The target is a methionine–tRNA ligase from the Patescibacteria group, or possibly one domain of it.

Target sequence: MISIDEFAKIEVKVGTVKTAERVPETEKLMRLTVDFGEESGPRQIVSGIQAYVPEPESLVGRQLCFVTNLEPRTIKGLESNGMLFAVGEGESFAFVTPDRPVPPGTAAH

Starting 92-residue minibinder: MTEEEKLARIDEVAEQLIALQEQGEDIDDFTIFRAVTHLRQAAQAESRAEQRAAADQLYEMIGVFPGSIDARILLETIEELFPEIAAEHHHH

This is the structural model for those sequences.
């Protein structure tokens, strides 16, 4: 069990996908740039969703949920500054999205 | 093994996957998080049915890229921590 204080430390925000492409020479990785409404501009996020996204362009303009306060990581030489928040596995895999458009950077709570 | 021992072993597996990611393996944060979540749910399950359901999620995840190093590590982890579930899976 966790406390409300522990849970409140996790930041999940809606991001609008600006670009999406397969990371060359990988079977798993997508390179996304994601707008959270930040003055520094979109974040680069590397995520293992290639198998679920046969056409990367289908992600552009979609609003998805991301954990936004993890330490940045370098994955296959690319900086990744966020982690996709999704549900399910295999045929049950699904993105988590707001049920209507919201401003980029809108927090889940 | 006790639940506490299984959870400690899962933490070691998480660190192993993170180390492989840092060494340049094709492993992202999202994959590591999902793997750890399914393993912990299996270790903390209150019934055999709950344990099997959590393990099935892990098998679904592994099955997308079954030859990868992370899939191999996770399969070995299931066999180590949940041998009865692993034995049942071999009859599929």
């Amino acid at each position: 069990m966790i406390s409300i204080d522990e849970f409140a430390k996790i930041e999940v925000k809606v991001g609008t996908v600006k670009t999406a492409e397969r990371v060359p020479e990988t079977e798993k990785l997508m390179r996304l740039t994601v707008d959270f409404g930040e003055e520094s501009g979109p974040r680069q996020i590397v995520s293992g969703i290639q198998a679920y996204v046969p056409e990367p362009e289908s992600l552009v303009g979609r609003q998805l949920c991301f954990v936004t306060n993890l330490e940045p990581r370098t994955i296959k030489g690319l900086e990744s500054n966020g982690m996709l928040f999704a549900v399910g596995e295999g045929e049950s895999f699904a993105f988590v999205t707001p049920d209507r458009p919201v401003p980029p950077g809108t927090a889940a709570h | 093994m006790t639940e506490e021992e299984k959870l400690a072993r899962i933490d070691e597996v998480a660190e192993q996957l993170i180390a492989l990611q840092e060494q340049g393996e094709d492993i992202d944060d999202f994959t590591i998080f999902r793997a750890v979540t399914h393993l912990r749910q299996a270790a903390q399950a209150e019934s055999r049915a709950e344990q099997r359901a959590a393990a099935d999620q892990l098998y679904e995840m592994i099955g997308v890229f079954p030859g990868s190093i992370d899939a191999r590590i996770l399969l070995e982890t299931i066999e180590e921590l949940f041998p009865e579930i692993a034995a049942e899976h071999h009859h599929h």

The target's site combines nonpolar residues (Ile49, Met83, Leu84, Ala86, Phe93) with basic Lys28, Arg73 and Lys76 and acidic Glu27 and Glu89, mostly on loops. All structures and binding changes here are predicted, not measured.

Each variant is compared with the parent sequence, the best design so far, and its substitutions carry forward only if it does better. Residues belong to the binder unless marked as the target's.

## Glu22→His

Glu22, in helix 1, forms a salt bridge with target Arg73. Would Glu22→His be preferred over the parent sequence? No; neither is predicted to bind better. His22 makes no lasting contact, but Asp29 now pairs with that arginine, perhaps compensating.

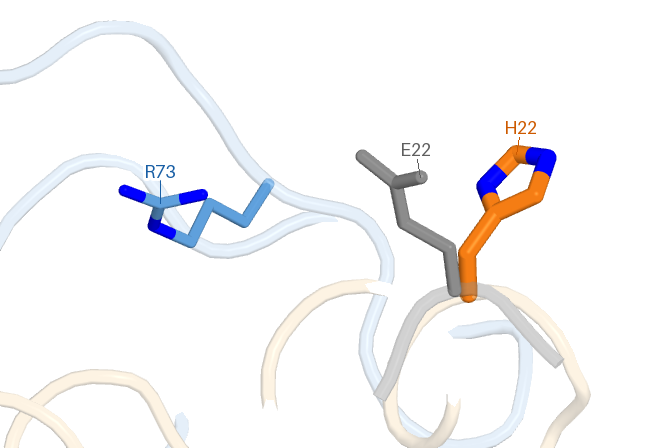
Glu22→His beside target Arg73, with the old side chain gray, the new one orange and target residues blue. Here and below, any dashes link polar atoms that lie close in one sampled model; only those that persist from model to model count as bonds in the text.

## Gly24→Trp and Asp29→Met

Loop residue Gly24 hydrogen-bonds through its backbone to target Lys76, while Asp29, in helix 2, touches target Arg73 and Met83. Do these substitutions raise binding? They don't; predicted binding is flat. Trp24 rests on the lysine and Met29 on the arginine, so new packing may offset lost contacts.

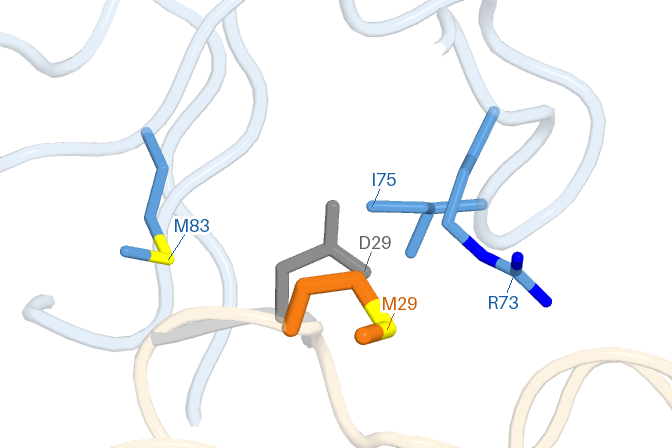
Asp29→Met with target Arg73, Ile75 and Met83.

## Phe30→Ile

Phe30, in helix 2, nestles among target Ile49, Leu84, Ala86 and Phe93. How does the Phe30→Ile variant bind? More weakly than the parent sequence, by prediction. Ile30 only grazes target Gly48, Met83 and Leu84, probably because it lacks the ring's reach across this nonpolar patch.

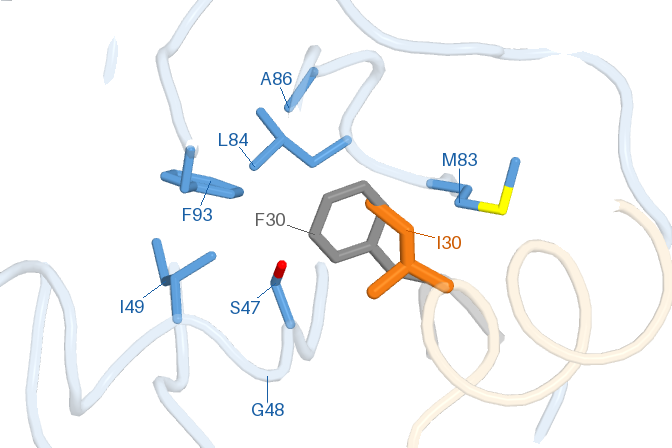
Phe30→Ile with target Ile49, Leu84, Ala86 and Phe93.

## Gln21→Arg and Ser68→Gln

Gln21, in helix 1, brushes target Arg73 and Ile75; loop residue Ser68 hydrogen-bonds to target Lys28. Should this variant bind worse? No, it is expected to bind about the same. Gln68 hydrogen-bonds to target Glu27 and Lys28, and Arg21 lies against target Arg73 and Ile75. Repulsion between the arginines may cancel these gains.

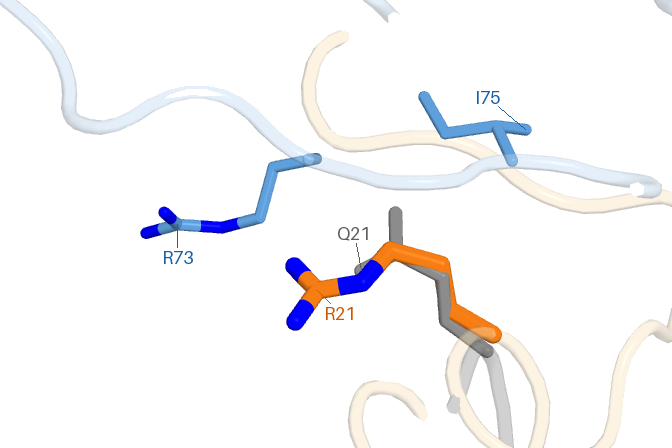
Gln21→Arg with target Arg73 and Ile75.

## Glu60→Leu and Phe65→His

Glu60, in helix 3, sits against target Glu89; loop residue Phe65 touches target Glu27, Lys28 and Ala51. Would this variant be preferred? Yes, it is predicted to bind better and becomes the parent sequence. Leu60 and His65 keep those partners except the alanine. Removing an acid beside another acid may relieve repulsion, though neither substitution is tested alone.

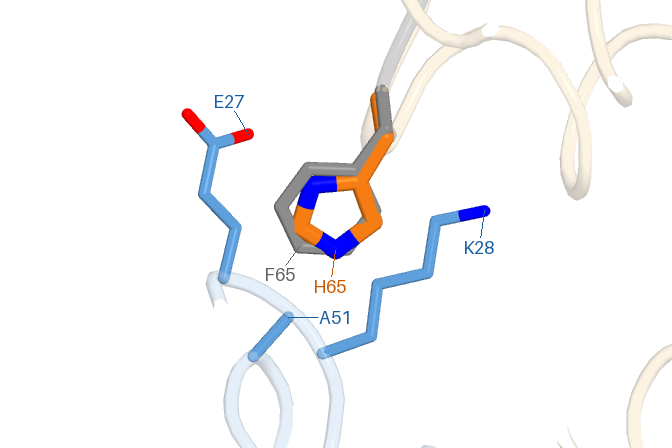
Phe65→His with target Glu27, Lys28 and Ala51.

## Arg34→Lys and Asp70→Gln

Salt bridges join Arg34, in helix 2, to target Glu89, and Asp70, in helix 4, to target Lys28. Do these substitutions raise binding? They don't; they lower predicted binding sharply. Lys34 keeps its bridge, while neutral Gln70 offers the target lysine only a hydrogen bond. The lost charge pair may matter, but so may the shorter reach of Lys34.

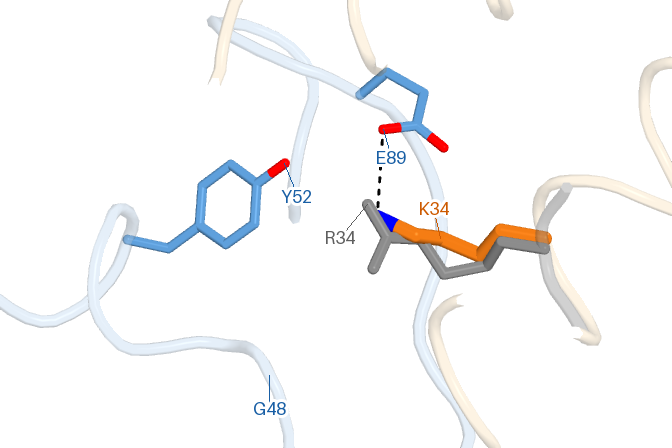
Arg34→Lys with target Gly48, Tyr52 and Glu89.

## Asp28→His

Loop residue Asp28 fits against target Leu29, Ser47 and Ile75 and hydrogen-bonds to the backbone of target Gly48. How does Asp28→His compare? Its predicted binding is far weaker. No reliable bound arrangement emerges, so contacts cannot explain why; the ring may simply not fit.

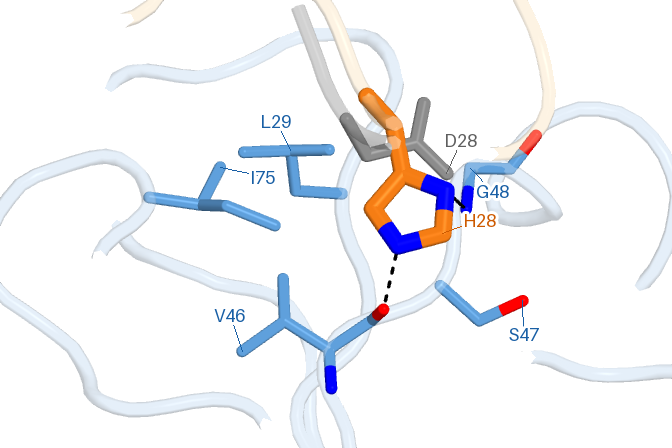
Asp28→His with target Leu29, Ser47, Gly48 and Ile75.

## Glu22→Arg and Asp26→Phe

Glu22 pairs with target Arg73; loop residue Asp26 hydrogen-bonds to the backbone of target Glu27 and Lys28. Should this variant bind worse than the parent sequence? Yes, it is predicted to. Arg22 finds no stable partner, and Phe26 leans on target Thr26 and Lys76 without those hydrogen bonds. Losing either acid could be responsible.

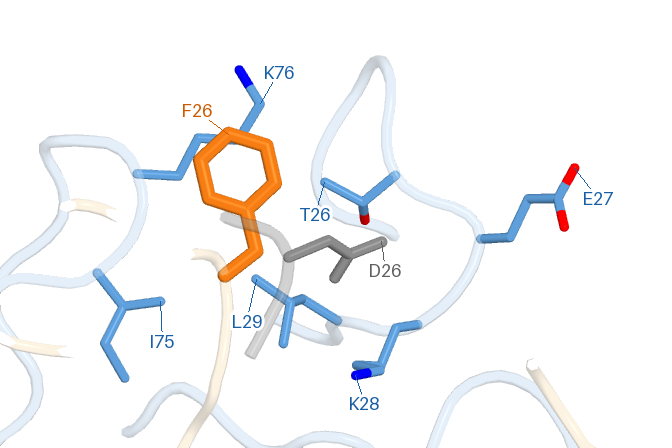
Asp26→Phe with target Thr26, Glu27, Lys28 and Lys76.

## Asp26→Lys and Phe30→Tyr

Asp26 holds the backbone of target Glu27 and Lys28, and Phe30 covers the nonpolar patch. Would this variant be preferred? No, the parent sequence is predicted to bind far better. The variant cannot be placed reliably on the target. A positive charge near target Lys28 and a hydroxyl in nonpolar surroundings are both plausible causes.

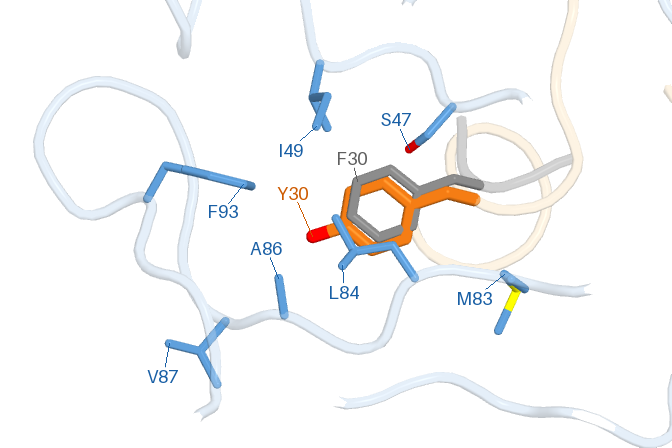
Phe30→Tyr with target Ile49, Met83, Leu84 and Phe93.

## Asp28→Asn

Asp28 hydrogen-bonds to the backbone of target Gly48. Does Asp28→Asn raise binding? It doesn't; computed binding falls steeply. Asn28 still touches target Leu29, Ser47 and Ile75 but loses that bond. Since size hardly changes, the site probably needs the carboxylate, a stronger hydrogen-bond acceptor than the amide.

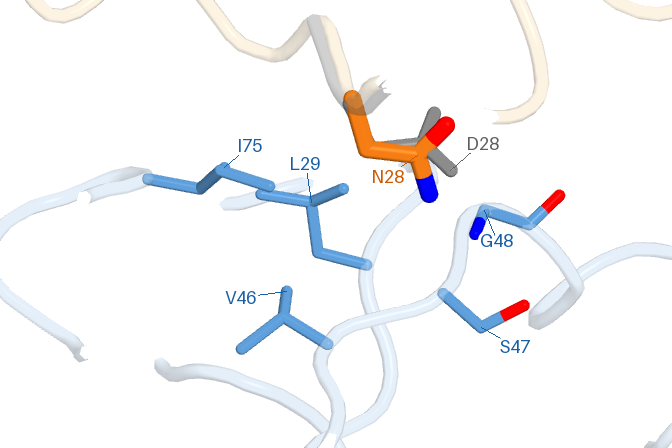
Asp28→Asn with target Leu29, Ser47, Gly48 and Ile75.

## Arg34→Tyr

Arg34 forms a salt bridge with target Glu89. How does the Arg34→Tyr variant bind? It is modelled as weaker than the parent sequence. Tyr34 touches the glutamate without pairing charges, and Phe30 loses contact with target Ile49, Leu84 and Ala86. Both losses likely contribute.

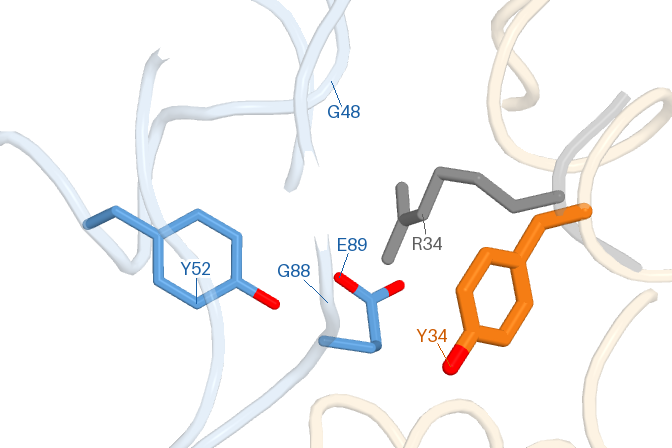
Arg34→Tyr with target Tyr52, Gly88 and Glu89.

## Phe30→Tyr and Asp70→Gln

Phe30 spans the nonpolar patch, and Asp70 pairs with target Lys28. Should this variant bind worse? Yes, weaker binding is expected. Tyr30 hydrogen-bonds to the backbone of target Ala86 but gives up the rest of the patch, while Gln70 trades the salt bridge for a hydrogen bond. Either exchange may be costly.

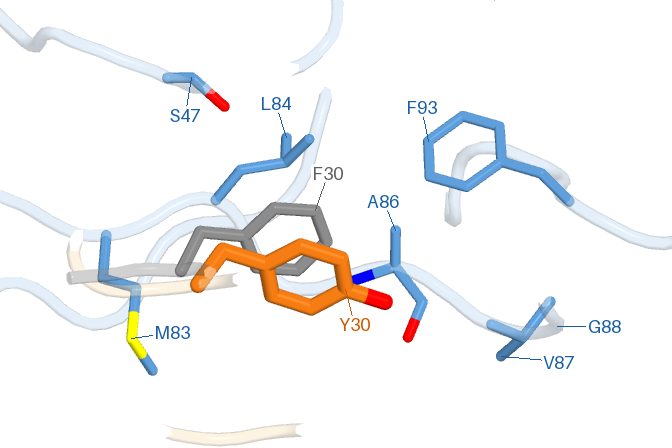
Phe30→Tyr with target Met83, Leu84, Ala86 and Phe93.

## Asp26→Glu

Asp26 touches target Thr26 and Lys28 and hydrogen-bonds to that loop's backbone. Would Asp26→Glu be preferred? Yes, it is predicted to bind better and is carried forward. Glu26 keeps the hydrogen bonds and adds packing against target Glu27 and Leu29. The extra methylene seems to improve the fit while preserving the charge.

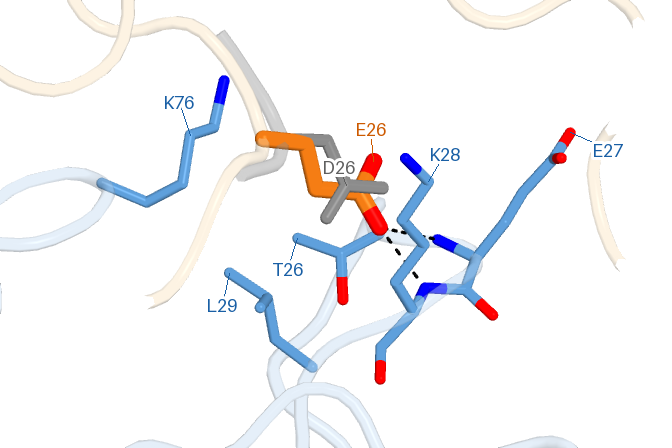
Asp26→Glu with target Thr26, Glu27, Lys28 and Leu29.

## Glu26→Trp and Phe33→Tyr

Glu26 grips the backbone of target Glu27 and Lys28; Phe33, in helix 2, touches target Met83. Do these substitutions raise binding? They don't; predicted binding drops. Tyr33 keeps its partner, while Trp26 spreads over a wider surface, including target Val23, Ile75 and Leu78, but loses the backbone bonds. Bulk may be a poor replacement for them, though Tyr33 could also contribute.

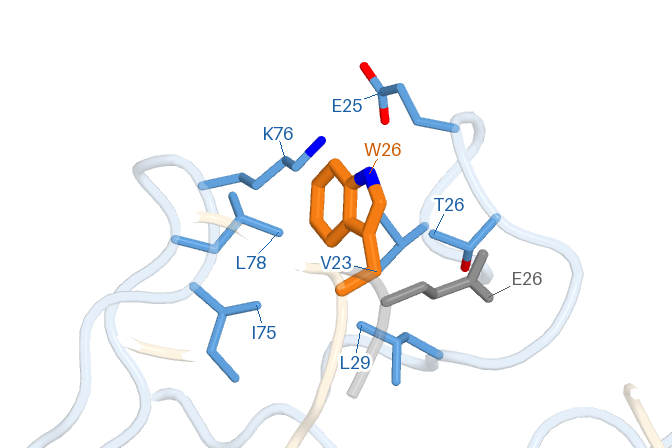
Glu26→Trp with target Val23, Thr26, Ile75 and Leu78.

## Ile18→Phe

Ile18, in helix 1, scarcely reaches target Arg73. How does Ile18→Phe compare? The variant is predicted to bind more tightly and becomes the parent sequence. Phe18 lies against the arginine, plausibly because an aromatic face suits its flat, positively charged group.

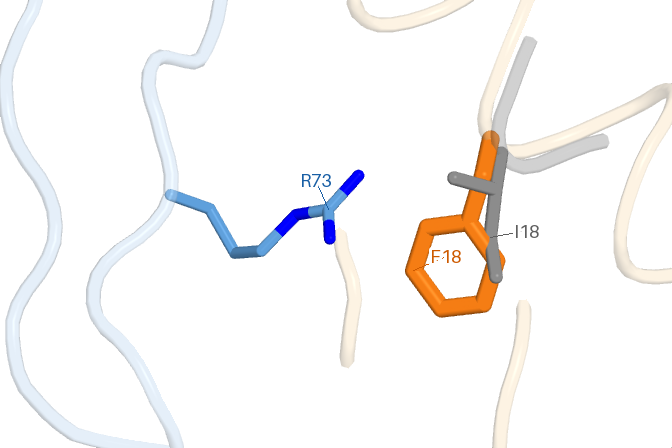
Ile18→Phe with target Arg73.

## Glu26→Gln and Arg34→Thr

Glu26 hydrogen-bonds to the backbone of target Glu27 and Lys28, and Arg34 pairs with target Glu89. Should this variant bind worse? Yes, its predicted binding is weaker. Gln26 keeps the hydrogen bonds, while Thr34 hardly reaches the target glutamate. The missing salt bridge is a likely cause, though neutralizing position 26 may also count.

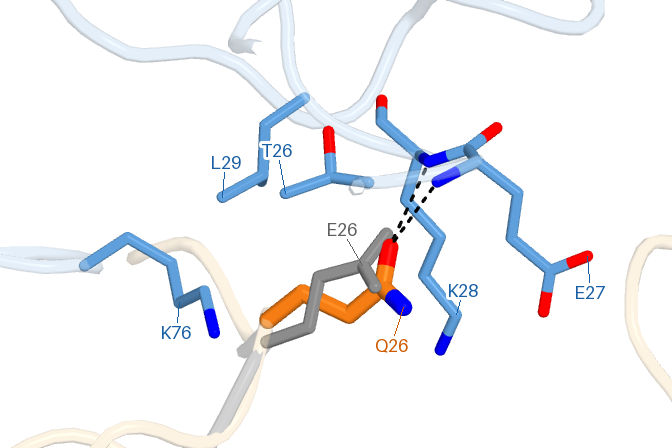
Glu26→Gln with target Thr26, Glu27, Lys28 and Lys76.

## Phe30→Ile in the updated parent sequence

Phe30 still contacts target Ile49, Met83, Leu84, Ala86 and Phe93. Would Phe30→Ile be preferred in this background? No, the parent sequence is predicted to bind better. Ile30 retains only the methionine contact, again suggesting that it covers too little of the patch.

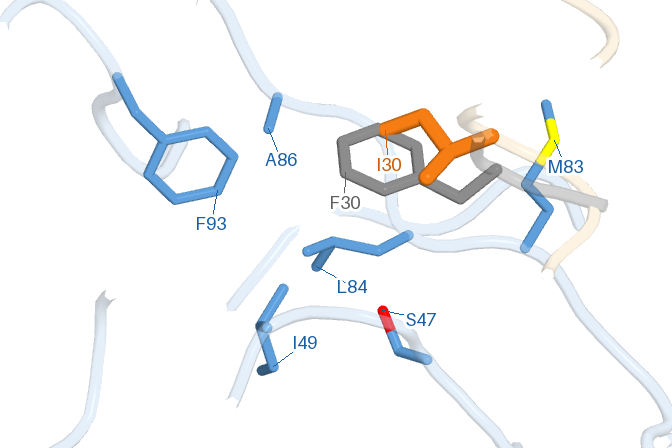
Phe30→Ile with target Ile49, Met83, Leu84, Ala86 and Phe93.

## What the predictions favor

The best design carries Ile18→Phe, Asp26→Glu, Glu60→Leu and Phe65→His. It is predicted to bind far better than the starting design, with a confidently modelled interface.

Final sequence: MTEEEKLARIDEVAEQLFALQEQGEEIDDFTIFRAVTHLRQAAQAESRAEQRAAADQLYLMIGVHPGSIDARILLETIEELFPEIAAEHHHH

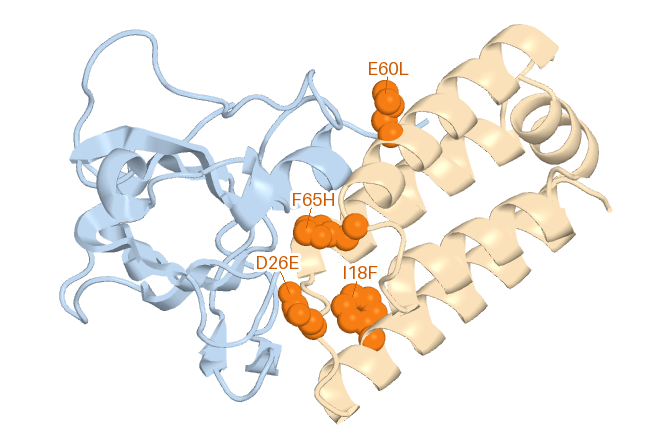
The final complex, with the target pale blue, the binder pale orange and side chains that differ from the start as orange spheres.

The predictions favor acidic side chains that hydrogen-bond to the target's backbone: aspartate at binder position 28 and, preferably, glutamate at 26. They favor phenylalanine at 30 for the nonpolar patch and at 18 against target Arg73, along with Arg34 opposite target Glu89 and probably Asp70 opposite target Lys28. Leu60 and His65 help as a pair, while positions 21, 22, 24, 29 and 68 tolerate some change without gain.

They argue against replacing Asp28, even with asparagine, shrinking Phe30 to isoleucine, or giving up the charge of Arg34. On the less certain evidence of paired substitutions, they also disfavor aromatic or basic residues at 26, tyrosine at 30 and glutamine at 70.